# Reading mutations in a 92-residue minibinder against a VOC family protein

The target is a VOC family protein from Streptococcus parasuis, possibly one domain of it. VOC stands for vicinal oxygen chelate, a large superfamily that includes many metal-dependent enzymes.

Target sequence: MDLFGGEASFNEAFSLMVYVDSQEEADSWYETVSAAPEAEICGWAKDQFGISWQIVPRILMEAYDSASPEQIKAVNAALMTMKRLDIASIQALLD

Starting minibinder: GPKNLNPPQLARFKDGRIKRIRNEIVVSKSEDPNILDVVIRLFVVDPDDPDILTLLERVDFKILLAEAHEIQDIQREVYARNGIDFDEVFSQ

Here is the predicted structure of the unmutated complex.
């Protein structure tokens, strides 16, 4: 399965969600659960049992609740280019 | 809201009604780093406003990090208690 280059849908049927407040906290979770660094895309990780995790900066959730449609569109576009979600980049799009 | 990262699913309830649902499984580390705190919330999405969610069930529990793959069994039970066949929604 090619999660990055083909027509494959990045849509996991079962995933565990983790909210983080800093890049350091996000990195700590990746160190804890990510068994396949090459599969890290758009804030996702896959552990040794094949379970999918979403490591999500809380600022992103706040943006979905309160940002303008234009900002949300820009944020979504930026997410598609990231492996681990970069909090500073997301913040810059909301400022 | 969280609908952009965890889109709603279409579910057939045992009473025959079809509704949009959203399932949210949020994990955090407990005081013991080998133990996870898990919250499962199952919602029905309002048919007229996707930002309005009605909570069907919330389950809080602790589980070992090494057993995180078993959370899906608990999710399946939550779906069943609410009249939803988990396998129909996810893989059938």
């Amino acid at each position: 399965m090619d999660l990055f280059g083909g027509e494959a849908s990045f849509n996991e049927a079962f995933s565990l969600m983790v909210y983080v407040d800093s890049q350091e906290e996000a990195d700590s979770w990746y160190e804890t659960v990510s068994a396949a660094p090459e599969a890290e895309i758009c804030g996702w990780a896959k552990d040794q049992f094949g379970i999918s995790w979403q490591i999500v900066p809380r600022i992103l959730m706040e943006a979905y609740d309160s940002a303008s449609p234009e900002q949300i569109k820009a944020v979504n576009a930026a997410l598609m280019t990231m492996k681990r979600l970069d909090i500073a980049s997301i913040q810059a799009l909301l400022d | 809201g969280p609908k952009n990262l965890n889109p709603p699913q279409l579910a057939r309830f045992k009473d025959g009604r079809i509704k949009r649902i959203r399932n949210e499984i949020v994990v955090s580390k407990s005081e013991d780093p080998n133990i996870l705190d898990v919250v499962i919330r199952l919602f029905v999405v309002d048919p007229d406003d996707p930002d309005i969610l009605t909570l069907l069930e919330r389950v809080d529990f602790k589980i070992l990090l090494a057993e995180a793959h078993e959370i899906q069994d608990i999710q399946r039970e939550v779906y069943a208690r609410n009249g939803i066949d988990f396998d129909e929604v996810f893989s059938q």

All structures and binding changes here are a model's predictions, not laboratory measurements. Whether any of these designs really binds is unknown.

The starting design lays its strand 2 alongside the target strand containing Leu16, Met17, Val18 and Tyr19. Binder Ile25 and Val27 both form backbone-backbone hydrogen bonds with target Met17, while their side chains cover Leu16; Ile25 also reaches target Phe14, and Val27 reaches target Trp53. Further along, binder Lys29 and Leu36 rest on target Trp29. The binder's N-terminal loop, through Pro2 and Leu5, covers target Met61 and Tyr64. Helix 1 adds Ala68, His69, Ile71, Gln72 and Gln75 over a patch including target Phe14, Phe49, Ile51 and Trp53. Near the C-terminus, Phe90 touches target Ala13.

Most of this surface is hydrophobic and rich in aromatic rings. Each candidate below is compared with the reference, meaning the best design so far, which at first is the starting design.

## 1. Lys29→Gly

The mutation is Lys29→Gly, in binder strand 2. It is predicted to be severely damaging, so the reference stays as it is. In the reference, Lys29 lies against target Trp29. Glycine has no side chain to cover that ring, which probably contributes to the loss. The model no longer places this candidate on the target with confidence, so its new contacts can't be read.

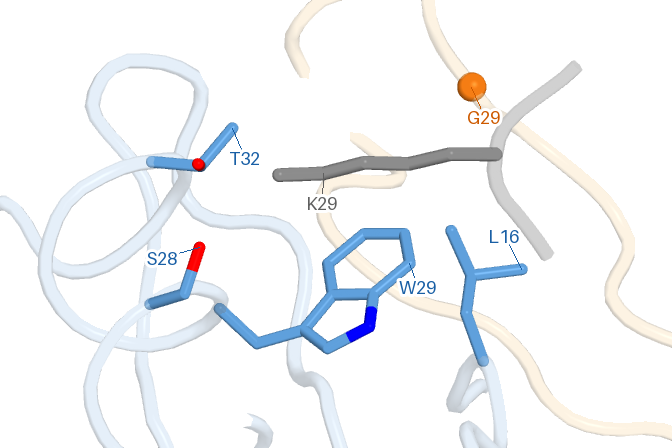
Lys29→Gly laid onto the earlier design's pose, with the old side chain gray, the new residue orange, and target Leu16, Ser28, Trp29 and Thr32 blue. In every panel, a dashed line is a polar contact in that particular model; a bond that most other predictions lack is treated as absent in the text.

## 2. Ile25→Gly with Lys29→Tyr

Two mutations in strand 2 come together: Ile25→Gly and Lys29→Tyr. The result is another large predicted loss, and the reference is unchanged. Ile25 had covered target Phe14 and Leu16, and glycine gives up that hydrophobic side chain, a likely part of the problem. Tyr29 might still suit target Trp29, but this pair can't tell us: the predicted pose is again unreliable, and neither mutation is tested alone.

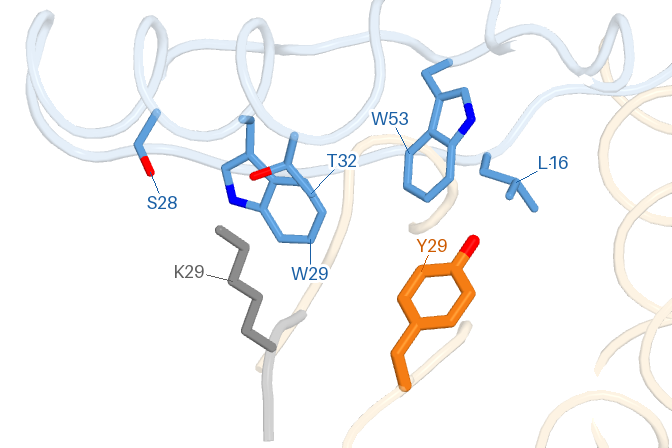
Lys29→Tyr laid onto the earlier design's pose, with target Leu16, Ser28, Trp29, Thr32 and Trp53.

## 3. Ile71→Val

Here Ile71→Val trims a hydrophobic side chain in helix 1. It is predicted to be tolerated, with no meaningful change, and the reference stays. Ile71 sits on target Leu16; Val71 keeps that contact and also meets target Phe14. Both residues are hydrophobic, which plausibly explains why the swap costs so little.

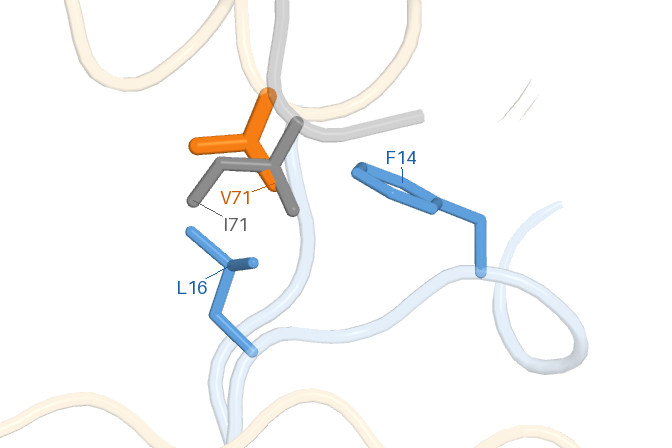
Ile71→Val, with target Phe14 and Leu16.

## 4. Glu24→Asp with Leu36→Gln

This candidate combines Glu24→Asp in strand 2 with Leu36→Gln in strand 3. It is a poorer predicted binder than the reference, which is kept. Position 24 has no steady target contact before or after. Leu36, by contrast, packs against target Trp29, and Gln36 hardly meets it. A polar side chain is probably a weaker partner for that ring than leucine, so position 36 is the likelier source of the loss. The binder also shifts on the target, however, and the two mutations are never separated.

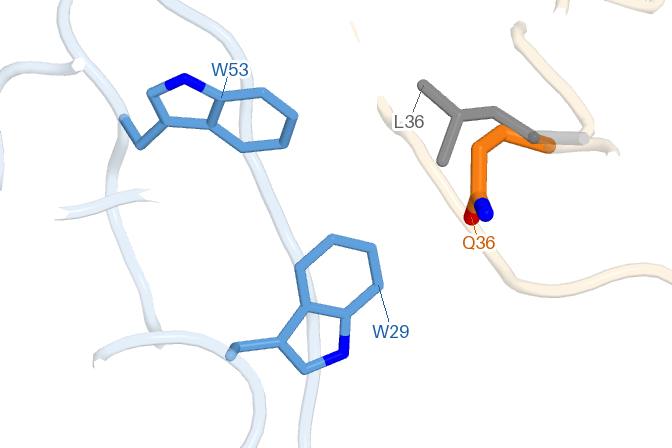
Leu36→Gln, with target Trp29 and Trp53.

## 5. Lys29→Gln

Position 29 returns with Lys29→Gln, which removes the positive charge but keeps a fairly long side chain. The predicted effect is neutral, and the reference carries on unchanged. Gln29 still lies against target Trp29, as Lys29 did. The contact with the ring apparently doesn't depend on a positive charge.

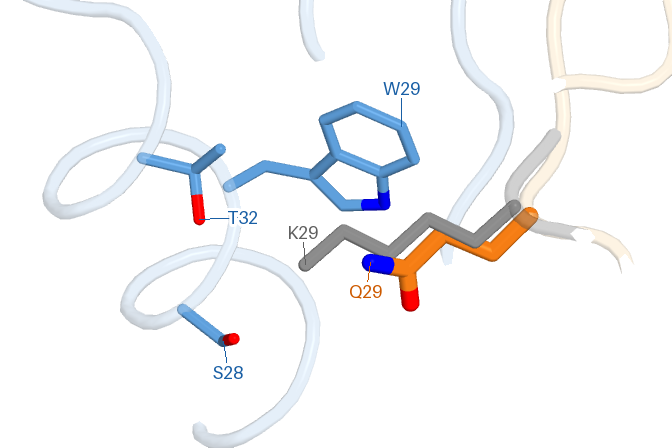
Lys29→Gln, with target Ser28, Trp29 and Thr32.

## 6. Lys29→Glu

Lys29→Glu goes further and reverses the charge. This too is predicted to be tolerated, at about the level of the reference, which stays in place. Glu29 keeps the packing on target Trp29, although the binder settles in a somewhat different pose. Together with the glutamine result, this suggests that having a side chain to cover the ring matters more here than the sign of its charge.

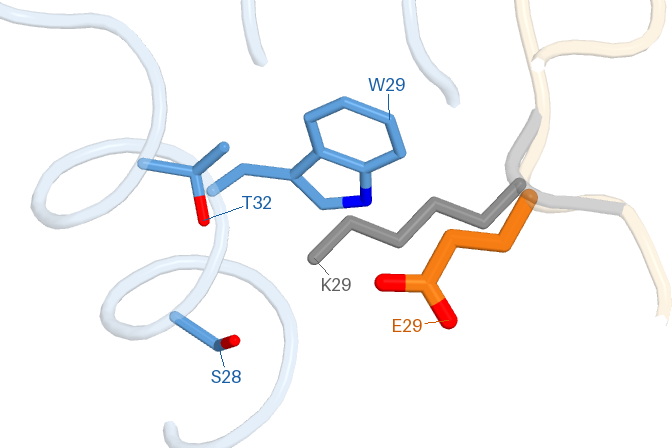
Lys29→Glu, with target Ser28, Trp29 and Thr32.

## 7. Pro2→Gly

Now the N-terminal loop changes, with Pro2→Gly. No clear gain or loss is predicted, so the mutation is not carried forward. Pro2 packs on target Met61. Gly2 gives up that contact, but its backbone hydrogen-bonds to target Tyr64. The pose shifts, and binder Asn6 gains a hydrogen bond to target Gln54. These new polar contacts may offset the lost packing.

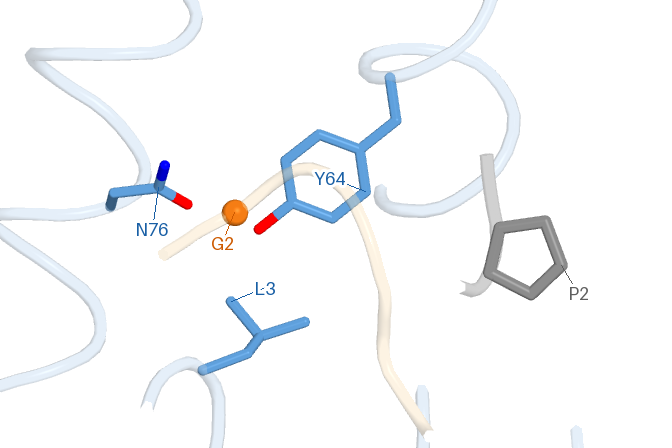
Pro2→Gly, with the old binder laid onto the new pose and target Leu3, Tyr64 and Asn76 drawn.

## 8. Leu5→Phe with Lys29→Arg

Two mutations arrive together: Leu5→Phe in the N-terminal loop and Lys29→Arg in strand 2. The predicted effect is positive, and this candidate becomes the new reference.

Leu5 touches target Met61 and Tyr64. Phe5 keeps both, adds target Val56 and Leu60, and makes a backbone hydrogen bond to target Gln54. Arg29 stays on target Trp29 and gains a hydrogen bond to target Thr32. The pose shifts, and Phe90 loses its contact with target Ala13. A larger aromatic side chain plausibly fills this hydrophobic pocket better, but the pair alone doesn't show how the gain is shared.

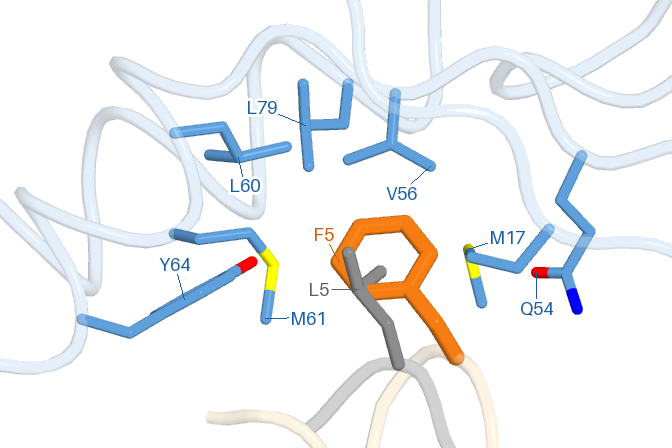
Leu5→Phe, with target Met17, Gln54, Val56, Leu60, Met61, Tyr64 and Leu79.

## 9. His69→Gly with Phe86→Met

On the new reference, His69→Gly in helix 1 is paired with Phe86→Met in helix 2. The pair is predicted to be tolerated, and the reference is kept. That is surprising given the contacts. His69 had covered target Phe49 and Ile51, while Gly69 only grazes Ile51. Met86 loses a faint touch on target Asn11, and binder Leu65 and Ala68 lose their packing on target Thr32 and Trp53. The contacts don't explain why so little changes overall.

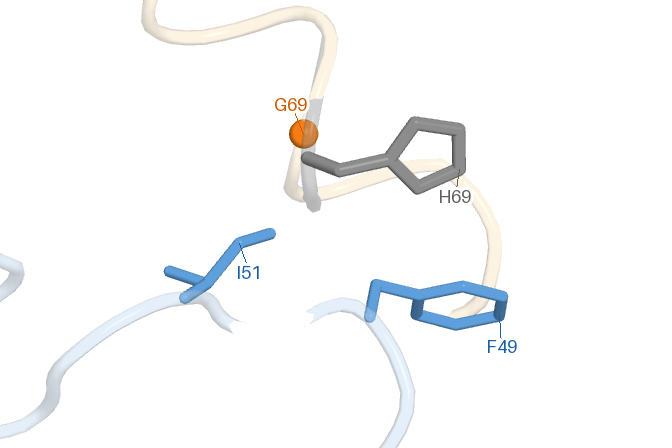
His69→Gly, with target Phe49 and Ile51.

## 10. Ser91→His

Ser91→His changes a loop residue near the C-terminus. The candidate is predicted to bind about as well as the reference, which remains. Ser91 hydrogen-bonds to target Glu12; His91 packs on target Ala13 instead. One modest contact seems to replace another.

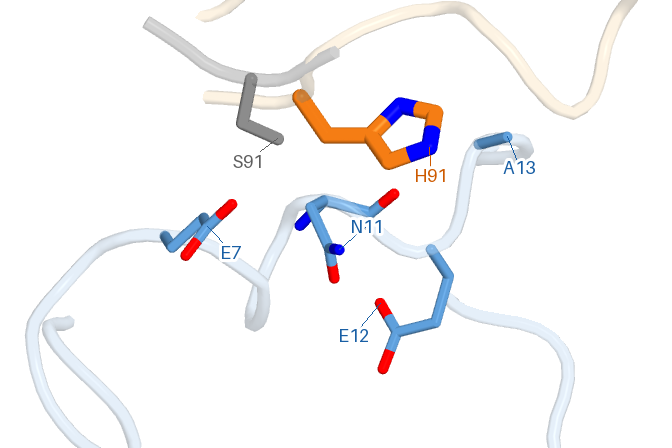
Ser91→His, with target Glu7, Asn11, Glu12 and Ala13.

## 11. Arg29→Lys with Asp87→Glu

This candidate reverts Arg29→Lys and adds Asp87→Glu in helix 2. Predicted binding is essentially level, and the reference keeps Arg29 and Asp87. Lys29 still covers target Trp29, but its hydrogen bond goes to target Ser28 rather than Thr32. Position 87 has no steady contact with either residue. The pose moves a little. Arginine and lysine are both long and positively charged, which fits the small difference.

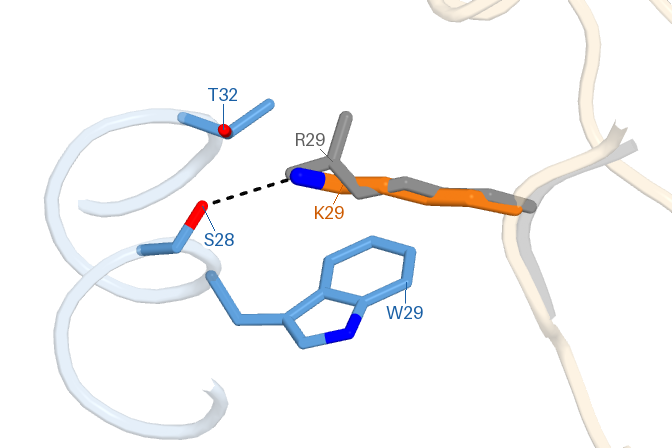
Arg29→Lys, with target Ser28, Trp29 and Thr32.

## 12. Gln75→Ser

Gln75→Ser replaces a longer polar side chain in helix 1 with a short one. It brings a predicted gain and becomes the new reference. Gln75 only brushes target Ala13 and Phe14, whereas Ser75 packs on Phe14. As the pose shifts, binder Gln72 reaches target Ile51, Phe86 reaches target Phe14, and Phe90 regains target Ala13. In exchange, His69 loses Ile51 and Ile71 loses Phe14. The smaller side chain may let its neighbours settle more favourably around Phe14.

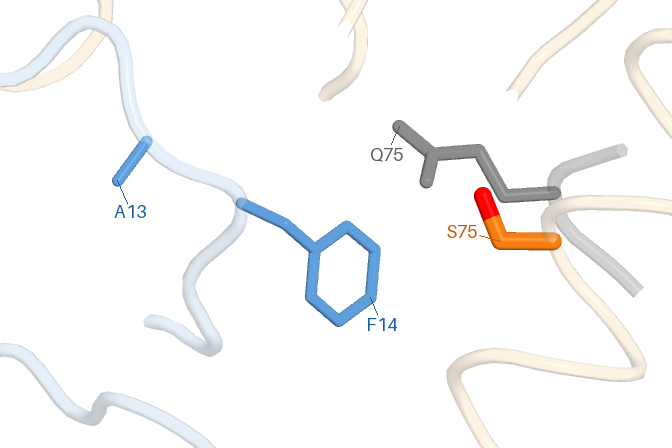
Gln75→Ser, with target Ala13 and Phe14.

## 13. Leu10→Ile with Gln72→Glu

Leu10→Ile in strand 1 comes with Gln72→Glu in helix 1. There is no meaningful predicted change, and neither mutation is carried forward. Position 10 makes no steady target contact in either form. Glu72 keeps its packing on target Phe14 but loses target Ile51. That loss is evidently affordable in this combination.

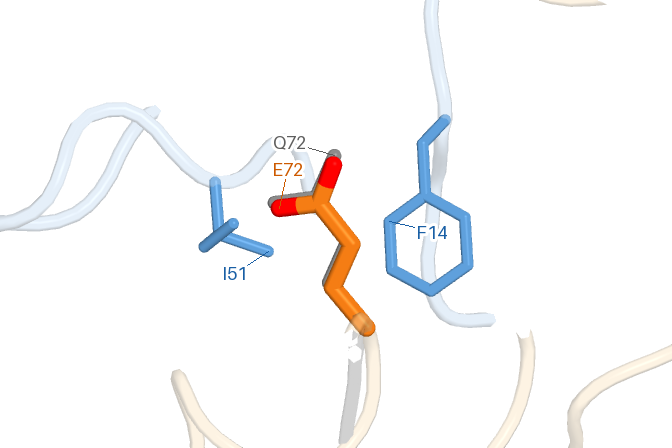
Gln72→Glu, with target Phe14 and Ile51.

## 14. Arg20→Phe with Val27→Leu

Both mutations fall in strand 2: Arg20→Phe and Val27→Leu. The candidate is a poorer predicted binder, so the reference stands. Leu27 retains everything listed for Val27: packing on target Leu16 and Trp53, and the backbone hydrogen bonding with Met17. Position 20 has no steady target contact before or after. The contacts therefore don't explain the loss, and the pair doesn't show which mutation causes it.

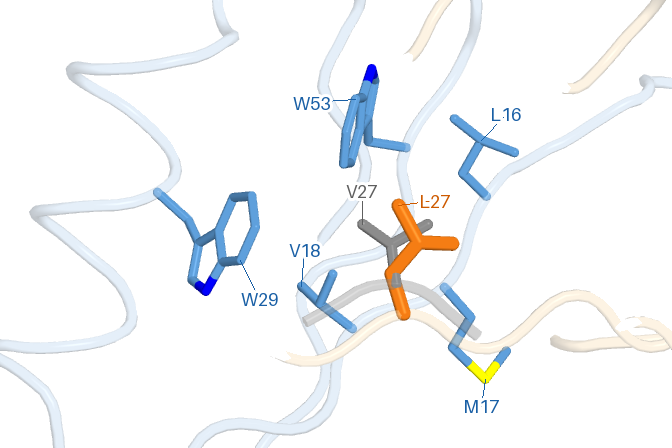
Val27→Leu, with target Leu16, Met17, Val18, Trp29 and Trp53.

## 15. Arg29→Lys

Arg29→Lys is now tried by itself. It is predicted to be tolerated, and the reference keeps its arginine. Arg29 hydrogen-bonds to target Ser28 and Thr32 while covering Trp29; Lys29 keeps only the packing. Those hydrogen bonds seem to add little. This also hints that Phe5 supplied most of the earlier paired gain, though Leu5→Phe is never tested alone.

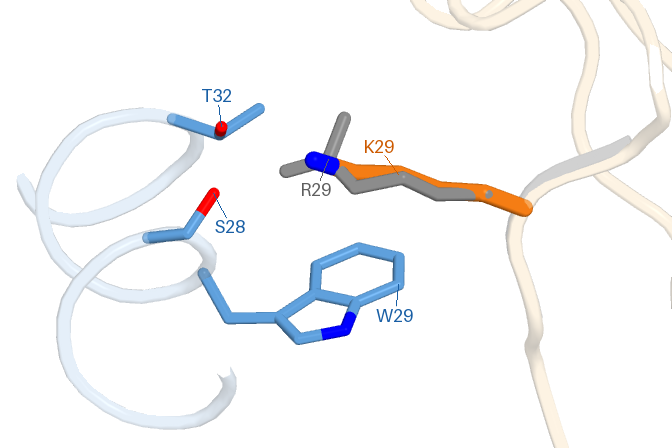
Arg29→Lys, with target Ser28, Trp29 and Thr32.

## 16. Asn23→Phe with Arg29→Lys

Asn23→Phe, in strand 2, is combined with Arg29→Lys. The predicted effect is negative, and the reference is retained. Lys29 still packs on target Trp29 and hydrogen-bonds to Ser28. Since the same lysine swap is neutral alone on this reference, suspicion falls on Phe23. Asn23 had lightly touched target Phe14; Phe23 makes no steady target contact, and binder Phe90 also loses Phe14. An added aromatic side chain evidently doesn't help unless it finds a place on the target.

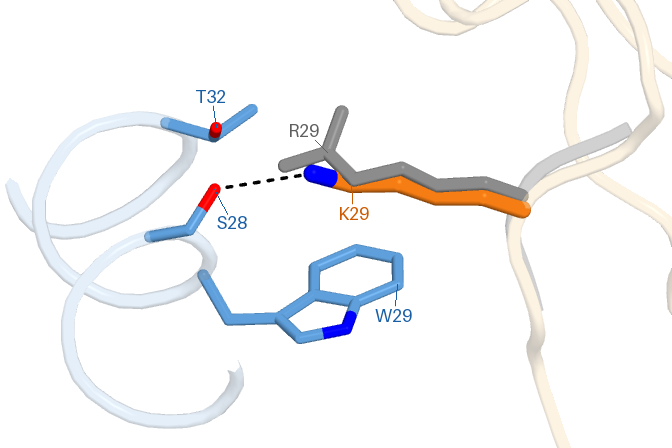
Arg29→Lys, with target Ser28, Trp29 and Thr32.

## The final design

The overall best is the candidate from trial 12, which carries Leu5→Phe, Lys29→Arg and Gln75→Ser. It is a better predicted binder than the starting design, and its modelled interface is confident.

Final sequence: GPKNFNPPQLARFKDGRIKRIRNEIVVSRSEDPNILDVVIRLFVVDPDDPDILTLLERVDFKILLAEAHEIQDISREVYARNGIDFDEVFSQ

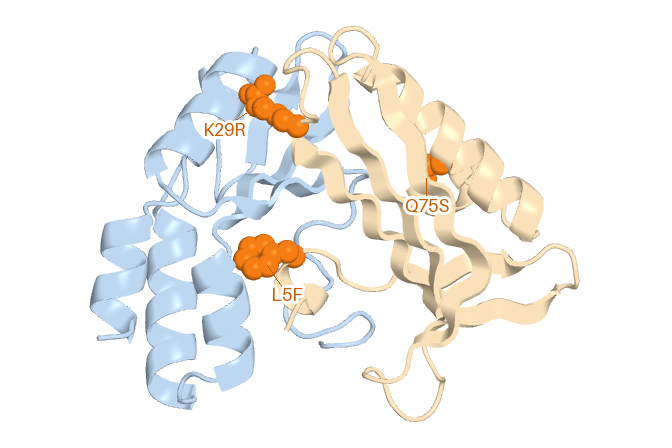
The whole final complex, with the target pale blue, the binder pale orange, and the side chains that differ from the start shown as orange spheres.

## What this target wants from a binder

The predictions favor a binder strand paired with target Met17, with hydrophobic side chains at positions 25 and 27 over Leu16 and its neighbours. Losing Ile25 accompanies a severe predicted loss, but only alongside a change at position 29. Leucine at 27 keeps the contacts, yet its paired test leaves its value open.

At position 5, a large aromatic side chain looks best for the pocket around target Val56, Leu60, Met61 and Tyr64, with the caution that it arrived with Arg29. Target Trp29 wants cover. At position 29, lysine, arginine, glutamine and glutamate all serve, while glycine is the one to avoid. At position 36, leucine appears preferable to glutamine, though that test was also paired.

Around target Phe14, a small serine at position 75 is favored over glutamine, and valine can stand in for isoleucine at 71. Positions 2 and 91 tolerate the single changes tried, and 69 and 72 tolerate theirs within pairs. Phenylalanine at position 23 is best avoided. The broader lesson is to match hydrophobic side chains to this greasy, aromatic surface where they make contact, and not to expect every extra hydrogen bond or added ring to improve predicted binding.